Q: The target is an XRE family transcriptional regulator: MADAKIKYPEVGQRIRELREMRGFEQLDIANQLGYKSQSTISKWESGVNLPTGKKLILLAEMLDTSTDYILHGKISDTSTKEPTPTIDFKEMAAESMSYDGMPLNDEDIDLIASILETRMKNRDKE

The starting binder is a nanobody: QVQLQESGGGLVQAGGSLRLSCAASGSIDSIRIFGWYRQAPGKEREQVAGIASGGYTYYADSVKGRFTISRDNDTVYLQMNSLKPEDTAVYYCAAASSGGRGFRGPSAYWGQGTQVTVSS

Co-folded model of the target and the binder:
């Protein structure tokens, strides 16, 4: 079984610090965002997965912060919308995706994104 | 082991200002969040403001635009402007490390509090 890799430690740290500062439990966030368990939140806070899309916006609202602070650590006095600087396969896959009619979980999406990134990088070298 | 010492409380007229200070000492390198709470007589303790390790700040709606939290190394401040009688309370500094339950967890640190009294 593949071990989870920490890819986004600074993002995870910011999410956890904001949640803990506000006194929320991980399950509180999961419930508000429509997840069945705290598992997704735990993976965000450990830095294994990245919140993206609609869930990132909802998370920022619940934590009374901006998506830019969560993703990049940038402080703003007003809520600002910055363009996404890059399209990340993992970010795209974190939206509700399916394979052969079956919804993919976060672990499946992470694996798919990792495989695609490797193949794309190898093609670029040719 | 972290120790927190508040100062700067006192009596002030409505519309006035006070600046609270919280000196942190001890093993503060592990501290990731600081906050200010207050408790009026007969009421539950409530969060007033918080500051995260990246500098992000949070304010309760009742104090937004009037209070400012800041941190300079091991000292955390709360600048309180346009004070109202309903701001009268004991103000507590709080600190917590990452990975606990924040200020509500068993590893949170609290000061002894400083009284702020706002007269009408």
């Amino acid at each position: 079984m593949a071990d989870a890799k920490i890819k986004y430690p600074e993002v995870g740290q910011r999410i956890r610090e904001l949640r803990e500062m506000r006194g929320f439990e991980q399950l509180d966030i999961a419930n508000q965002l429509g997840y069945k368990s705290q598992s997704t939140i735990s993976k965000w806070e450990s830095g294994v997965n990245l919140p993206t899309g609609k869930k990132l916006i909802l998370l920022a609202e619940m934590l009374d912060t901006s998506t830019d602070y969560i993703l990049h650590g940038k402080i703003s006095d007003t809520s600002t919308k910055e363009p996404t600087p890059t399209i990340d396969f993992k970010e795209m896959a974190a939206e509700s995706m399916s394979y052969d009619g079956m919804p993919l979980n976060d672990e499946d999406i992470d694996l798919i994104a990792s495989i695609l990134e490797t193949r794309m990088k190898n093609r670029d070298k040719e | 082991q972290v120790q927190l010492q508040e100062s700067g409380g006192g009596l002030v007229q409505a519309g006035g200002s006070l600046r609270l200070s919280c000196a942190a000492s001890g093993s503060i390198d592990s501290i990731r969040i600081f906050g200010w709470y207050r408790q009026a007589p007969g009421k539950e303790r409530e969060q007033v403001a918080g500051i995260a390790s990246g500098g992000y700040t949070y304010y309760a709606d009742s104090v937004k635009g009037r209070f400012t939290i800041s941190r300079d190394n091991d000292t955390v401040y709360l600048q309180m402007n346009s004070l109202k009688p309903e701001d009268t309370a004991v103000y507590y500094c709080a600190a917590a490390s990452s990975g606990g339950r924040g200020f509500r967890g068993p590893s949170a640190y609290w000061g002894q509090g400083t009284q702020v009294t706002v007269s009408s």

Where do they meet?

A: Structures and outcomes here are computed rather than measured, so every effect on binding is a prediction. Numbering runs sequentially along each chain, without an antibody scheme. The site spans a target helix bearing Arg16, Glu17, Leu18, Glu20, Met21 and Arg22, plus nearby Glu25, Asp64, Thr65, Tyr69 and Ile75. All three binder CDR loops and some framework take part. Each candidate is compared with the reference, the best binder so far.

Q: Could p.Ile33Ala with p.Ser53Gly give the binder a tighter hold?

A: No, a looser hold is predicted. In the reference, CDR1 Ile33 rests against target Glu17, Glu20 and Met21, while CDR2 Ser53 hydrogen-bonds to Glu17. Trimming both may remove support, but the candidate cannot be placed reliably.

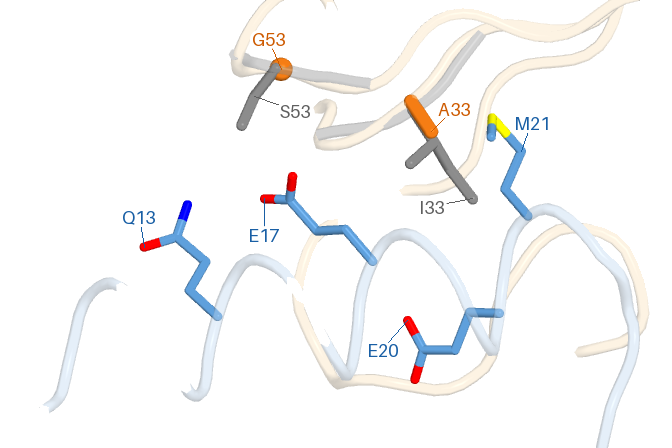
Binder changes p.Ile33Ala and p.Ser53Gly, old side chains gray and new orange, with target Glu17, Glu20 and Met21 in blue. Dashes in these pictures mark polar contacts in a single prediction; the text follows the consensus of the predictions, so the two can differ.

Q: Explain briefly how p.Ser53Ile with p.Gly55Trp changes binding.

A: They sharply erode predicted binding. Isoleucine lacks serine's hydroxyl for bonding to target Glu17, and tryptophan adds bulk where CDR2 only grazes target Ile75. Crowding is plausible, though no dependable pose shows it.

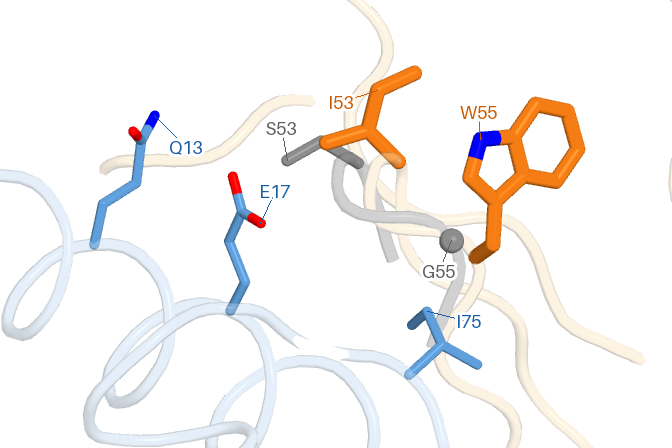
Changes p.Ser53Ile and p.Gly55Trp beside target Gln13, Glu17 and Ile75.

Q: What do p.Gly100Val and p.Phe103Pro do to binding?

A: They greatly weaken modelled binding. In the reference's CDR3, the Gly100 backbone bonds to target Glu20, and Phe103 lies against target Met21. Both replacements restrict the backbone and could reshape the loop, but the candidate's placement is uncertain.

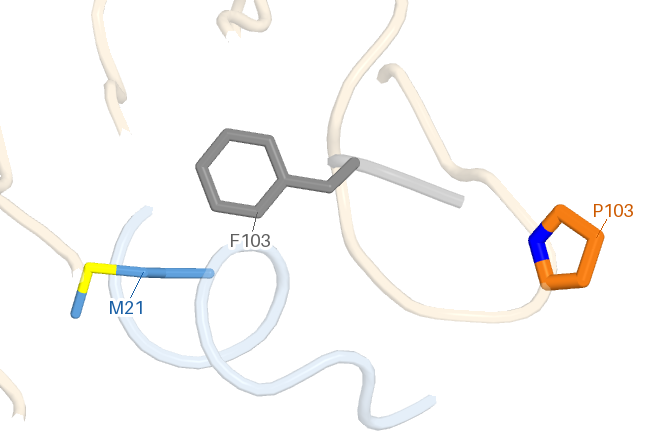
Change p.Phe103Pro beside target Met21.

Q: Could p.Gly50Asn with p.Tyr58Phe tighten the hold?

A: No, a far looser hold is expected, with no trustworthy pose. Binder Gly50 skims target Met21, and binder Tyr58 leans on target Arg22 and Asp64. Either a polar group beside methionine or the missing tyrosine hydroxyl could be responsible.

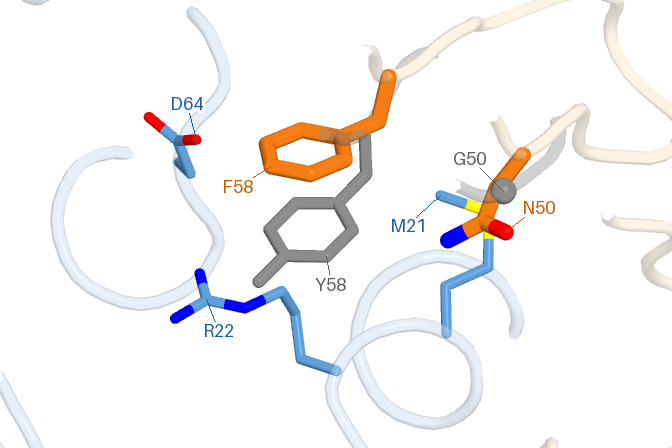
Changes p.Tyr58Phe and p.Gly50Asn with target Met21, Arg22 and Asp64.

Q: Explain how p.Gly55Phe with p.Tyr58Glu affects binding.

A: They severely erode computed binding. Glutamate replaces a packing ring with negative charge near target Asp64, while phenylalanine enlarges a position near target Ile75. Without a reliable pose, repulsion and crowding remain inferences.

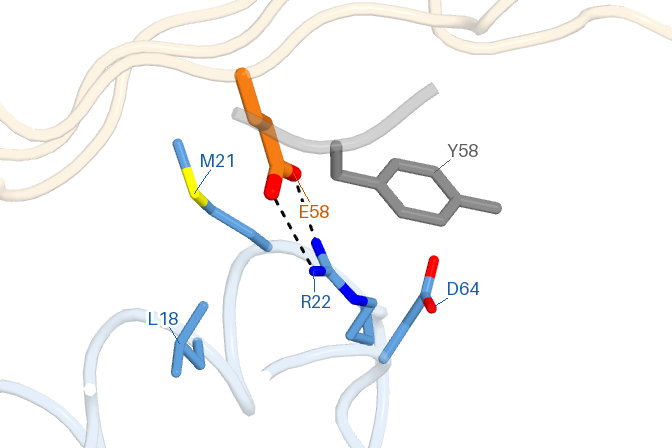
Change p.Tyr58Glu near target Met21, Arg22 and Asp64.

Q: What do p.Tyr56Phe and p.Arg101Lys do?

A: They strengthen predicted binding, and both enter the reference. CDR2 Phe56 keeps the ring's contacts with target Leu18, Thr65, Tyr69 and Ile75, but gives up hydrogen bonds to the Asp64 and Thr65 backbone. In CDR3, Lys101 loses arginine's salt bridge to target Glu25. Lost bonds do not explain a gain; perhaps the largely hydrophobic patch prefers a less polar ring.

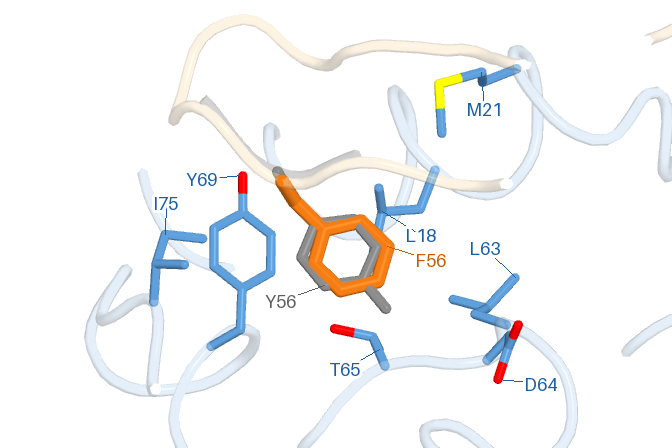
Change p.Tyr56Phe among target Leu18, Asp64, Thr65, Tyr69 and Ile75.

Q: Could p.Gly99Leu with p.Arg104Lys give a tighter hold?

A: No, the modelled hold loosens. Binder position 99 loses its backbone bond to target Glu20, possibly because that bond needs glycine's flexibility. Binder Lys104 merely brushes target Gly23, and a new backbone bond from binder Ser98 to target Arg16 apparently fails to compensate.

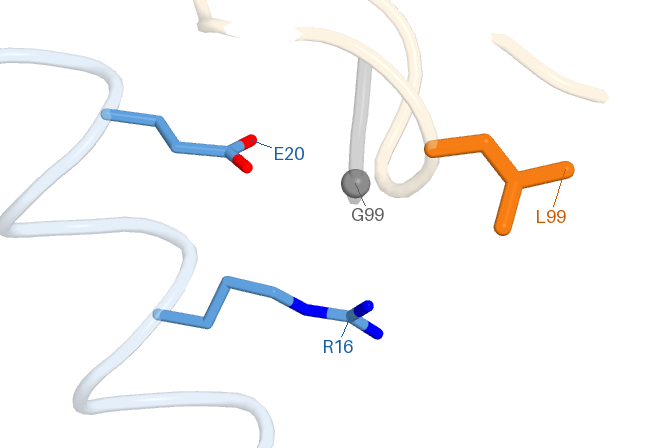
Change p.Gly99Leu beside target Arg16 and Glu20.

Q: How do p.Tyr58Thr and p.Phe103Trp change binding?

A: They are predicted to erode it badly. Threonine offers less surface to target Arg22 and Asp64, while tryptophan enlarges a ring that meets target Met21 in the starting design. The candidate has no clear pose, so the cause stays open.

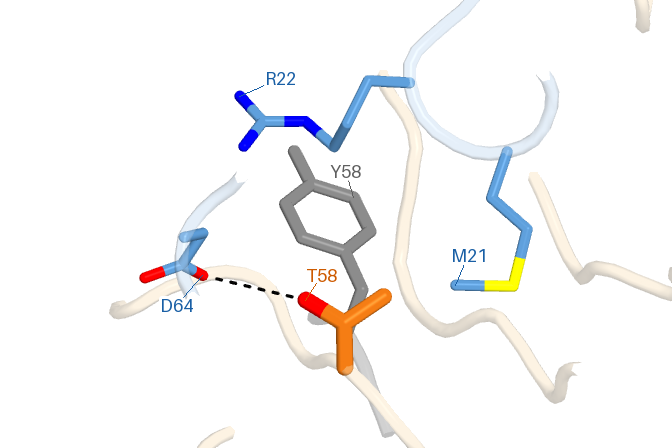
Change p.Tyr58Thr with target Met21, Arg22 and Asp64.

Q: What happens to binding with p.Ala52Tyr and p.Ser98Ala?

A: It weakens greatly in the prediction. CDR2 Ala52 lightly contacts target Glu17, Leu18, Met21 and Tyr69, and CDR3 Ser98 now only grazes target Arg16 and Glu20. Tyrosine may overfill the space, and alanine removes a hydroxyl, but no reliable pose tests either idea.

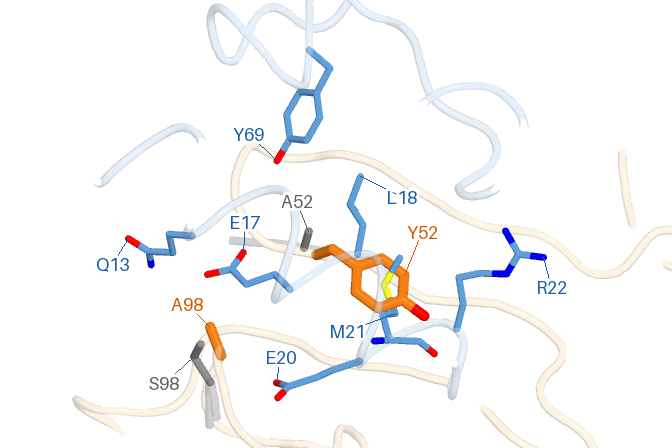
Changes p.Ala52Tyr and p.Ser98Ala near target Glu17, Leu18, Glu20, Met21 and Tyr69.

Q: Could p.Ala52Leu with p.Arg104Ser tighten the hold?

A: Yes, a tighter hold is predicted, and both are carried forward. Binder Leu52 nestles against target Glu17, Leu18 and Met21, which alanine hardly reaches. Target Glu17 trades contacts with binder Ile33 and Ser53 for Ser98, and binder Tyr58 gains target Met21. Binder position 104 has no steady contact before or after, so leucine filling a gap is a plausible cause, though it is not isolated.

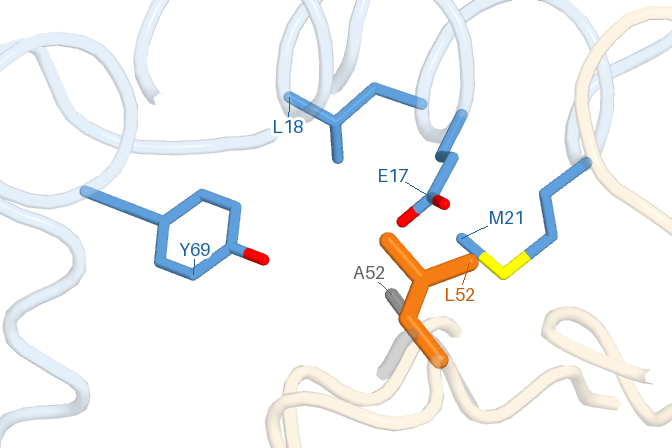
Change p.Ala52Leu among target Glu17, Leu18, Met21 and Tyr69.

Q: Explain briefly how p.Gly54Ser changes binding.

A: It boosts computed binding and joins the reference. Where glycine only skims target Ile75, CDR2 Ser54 sits against target Tyr69 and hydrogen-bonds to it, which probably explains the gain. Elsewhere, binder Ile33 gains packing with target Glu20, while binder Ser98 loses its bond to target Glu17.

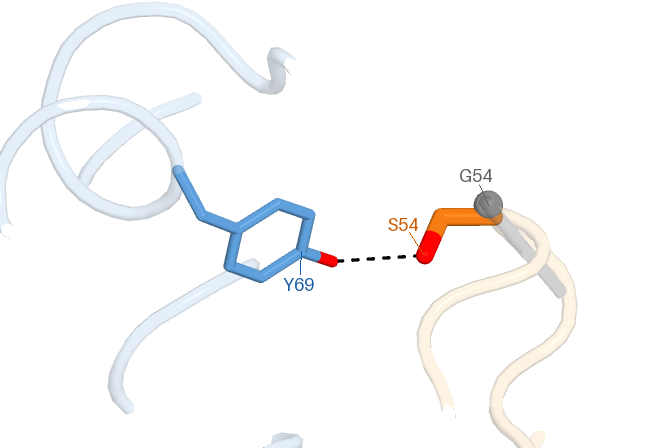
Change p.Gly54Ser beside target Tyr69.

Q: What does p.Phe56Tyr do to binding?

A: It greatly weakens predicted binding, so Phe56 stays. Both rings contact target Leu18, Met21, Thr65 and Tyr69, and tyrosine adds hydrogen bonds to Thr65 and the Asp64 backbone. This single change isolates the hydroxyl as unfavorable here. The contacts do not show why, but stripping water from a hydroxyl may cost more than its new bonds repay.

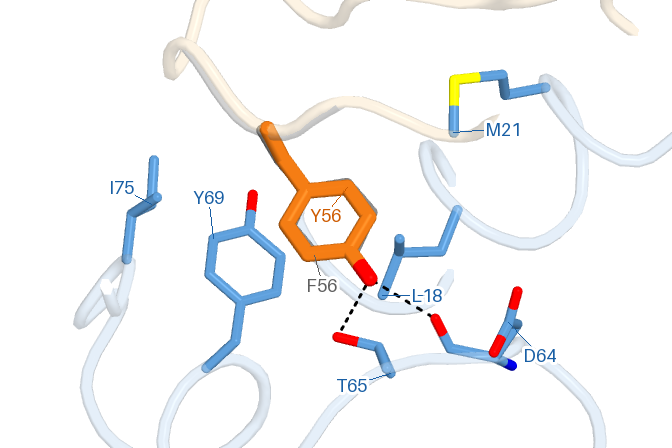
Change p.Phe56Tyr among target Leu18, Met21, Asp64, Thr65 and Tyr69.

Q: Could p.Leu52Met with p.Gly100Asp make the hold tighter?

A: No, the computed hold is far looser. Methionine meets the same target residues as leucine, binder Asp100 gains a backbone bond to target Glu20, and binder Phe103 gains target Met21. These contacts leave the loss unexplained; methionine's flexibility or an acid near Glu20 might be costly.

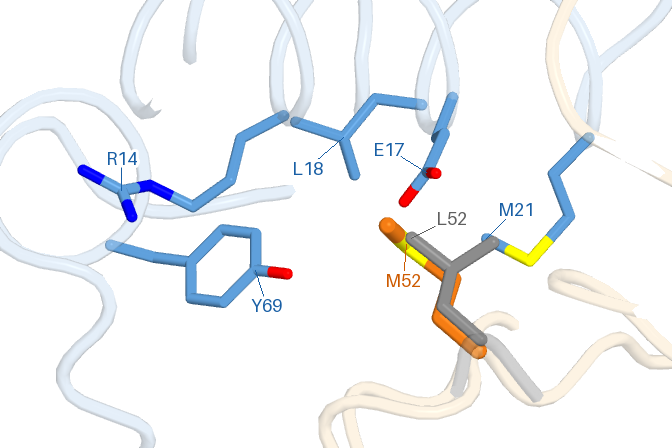
Change p.Leu52Met near target Glu17, Leu18 and Met21.

Q: Explain how p.Gly50Leu with p.Ser98Asn alters binding.

A: They heavily erode modelled binding, leaving the pose uncertain. Leucine may crowd target Met21, which glycine just reaches. Asparagine could disturb serine's hydrogen bond to target Arg16 and its fit against Glu17.

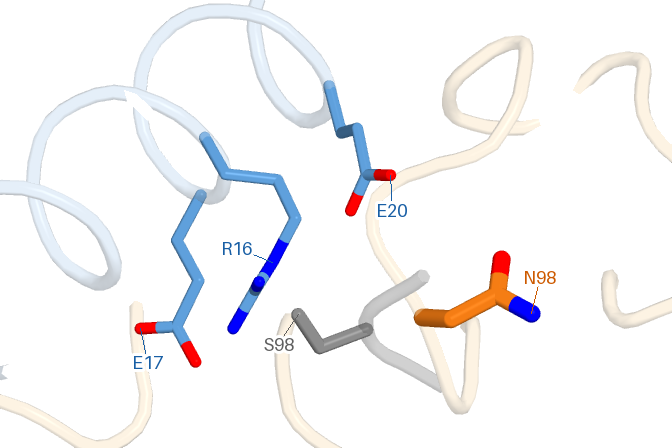
Change p.Ser98Asn with target Arg16, Glu17 and Glu20.

Q: What do p.Ser54Ala and p.Gly100Ser do to binding?

A: They are expected to weaken it. Binder Ala54 loses the hydrogen bond and close packing with target Tyr69, while binder Ser100 turns a faint contact with target Glu20 into a backbone bond. That fits a useful Ser54 hydroxyl, although either change could contribute.

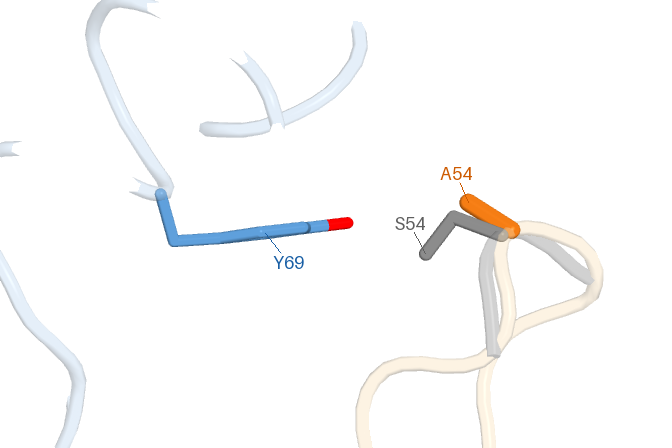
Change p.Ser54Ala beside target Tyr69.

Q: Could p.Leu52Arg with p.Tyr59Pro give a tighter hold?

A: No, a much looser hold is predicted, without a dependable pose. Arginine would bring charge to where leucine meets the nonpolar target Leu18 and Met21. Binder Tyr59 scarcely reaches target Asp64, but proline there could distort the backbone.

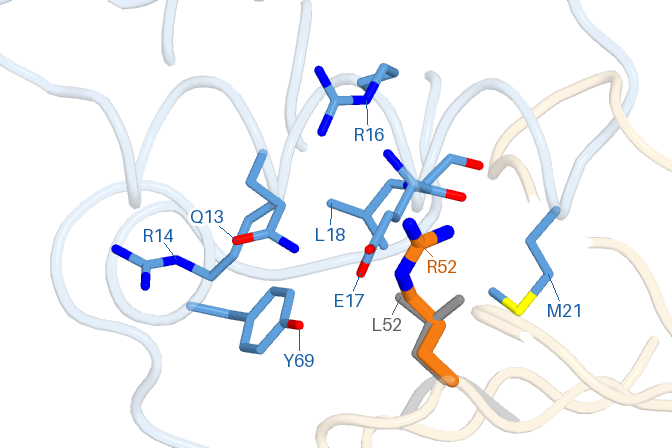
Change p.Leu52Arg near target Glu17, Leu18, Met21 and Tyr69.

Q: Which design comes out best overall?

A: The one carrying p.Ala52Leu, p.Gly54Ser, p.Tyr56Phe, p.Arg101Lys and p.Arg104Ser: QVQLQESGGGLVQAGGSLRLSCAASGSIDSIRIFGWYRQAPGKEREQVAGILSSGFTYYADSVKGRFTISRDNDTVYLQMNSLKPEDTAVYYCAAASSGGKGFSGPSAYWGQGTQVTVSS

Its predicted binding is far better than the starting design's, and its interface is modelled with confidence.

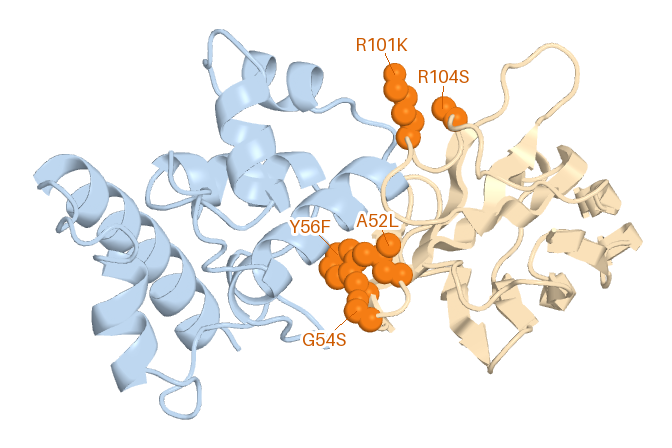
The whole final complex, target pale blue and binder pale orange, with side chains that differ from the start as orange spheres.

Q: What does this target want from a binder?

A: The predictions favor fitted, nonpolar CDR2 side chains over target Leu18 and Met21: leucine at 52 and phenylalanine at 56. Beside them, they favor a small hydroxyl-bearing residue, Ser54, for target Tyr69, and the Tyr58 ring against target Met21, Arg22 and Asp64. Only Ser54 and Phe56 are supported by single changes.

Around that core, binder Ile33 covers target Glu20 and Met21, and binder Arg32 and Lys64 form salt bridges with target Glu17 and Asp64, respectively. Hydrogen bonds link binder Gln47 to the target's Met21 backbone, binder Ser98 to target Arg16, and the binder's Gly99 backbone to target Glu20.

The predictions disfavor tyrosine at binder position 56, despite its extra hydrogen bonds. Less certainly, since these changes come in pairs, they disfavor tyrosine, methionine or arginine at 52, replacing Tyr58 or Ser98, proline at 59 or 103, and larger residues in place of the glycines at 50, 55, 99 and 100.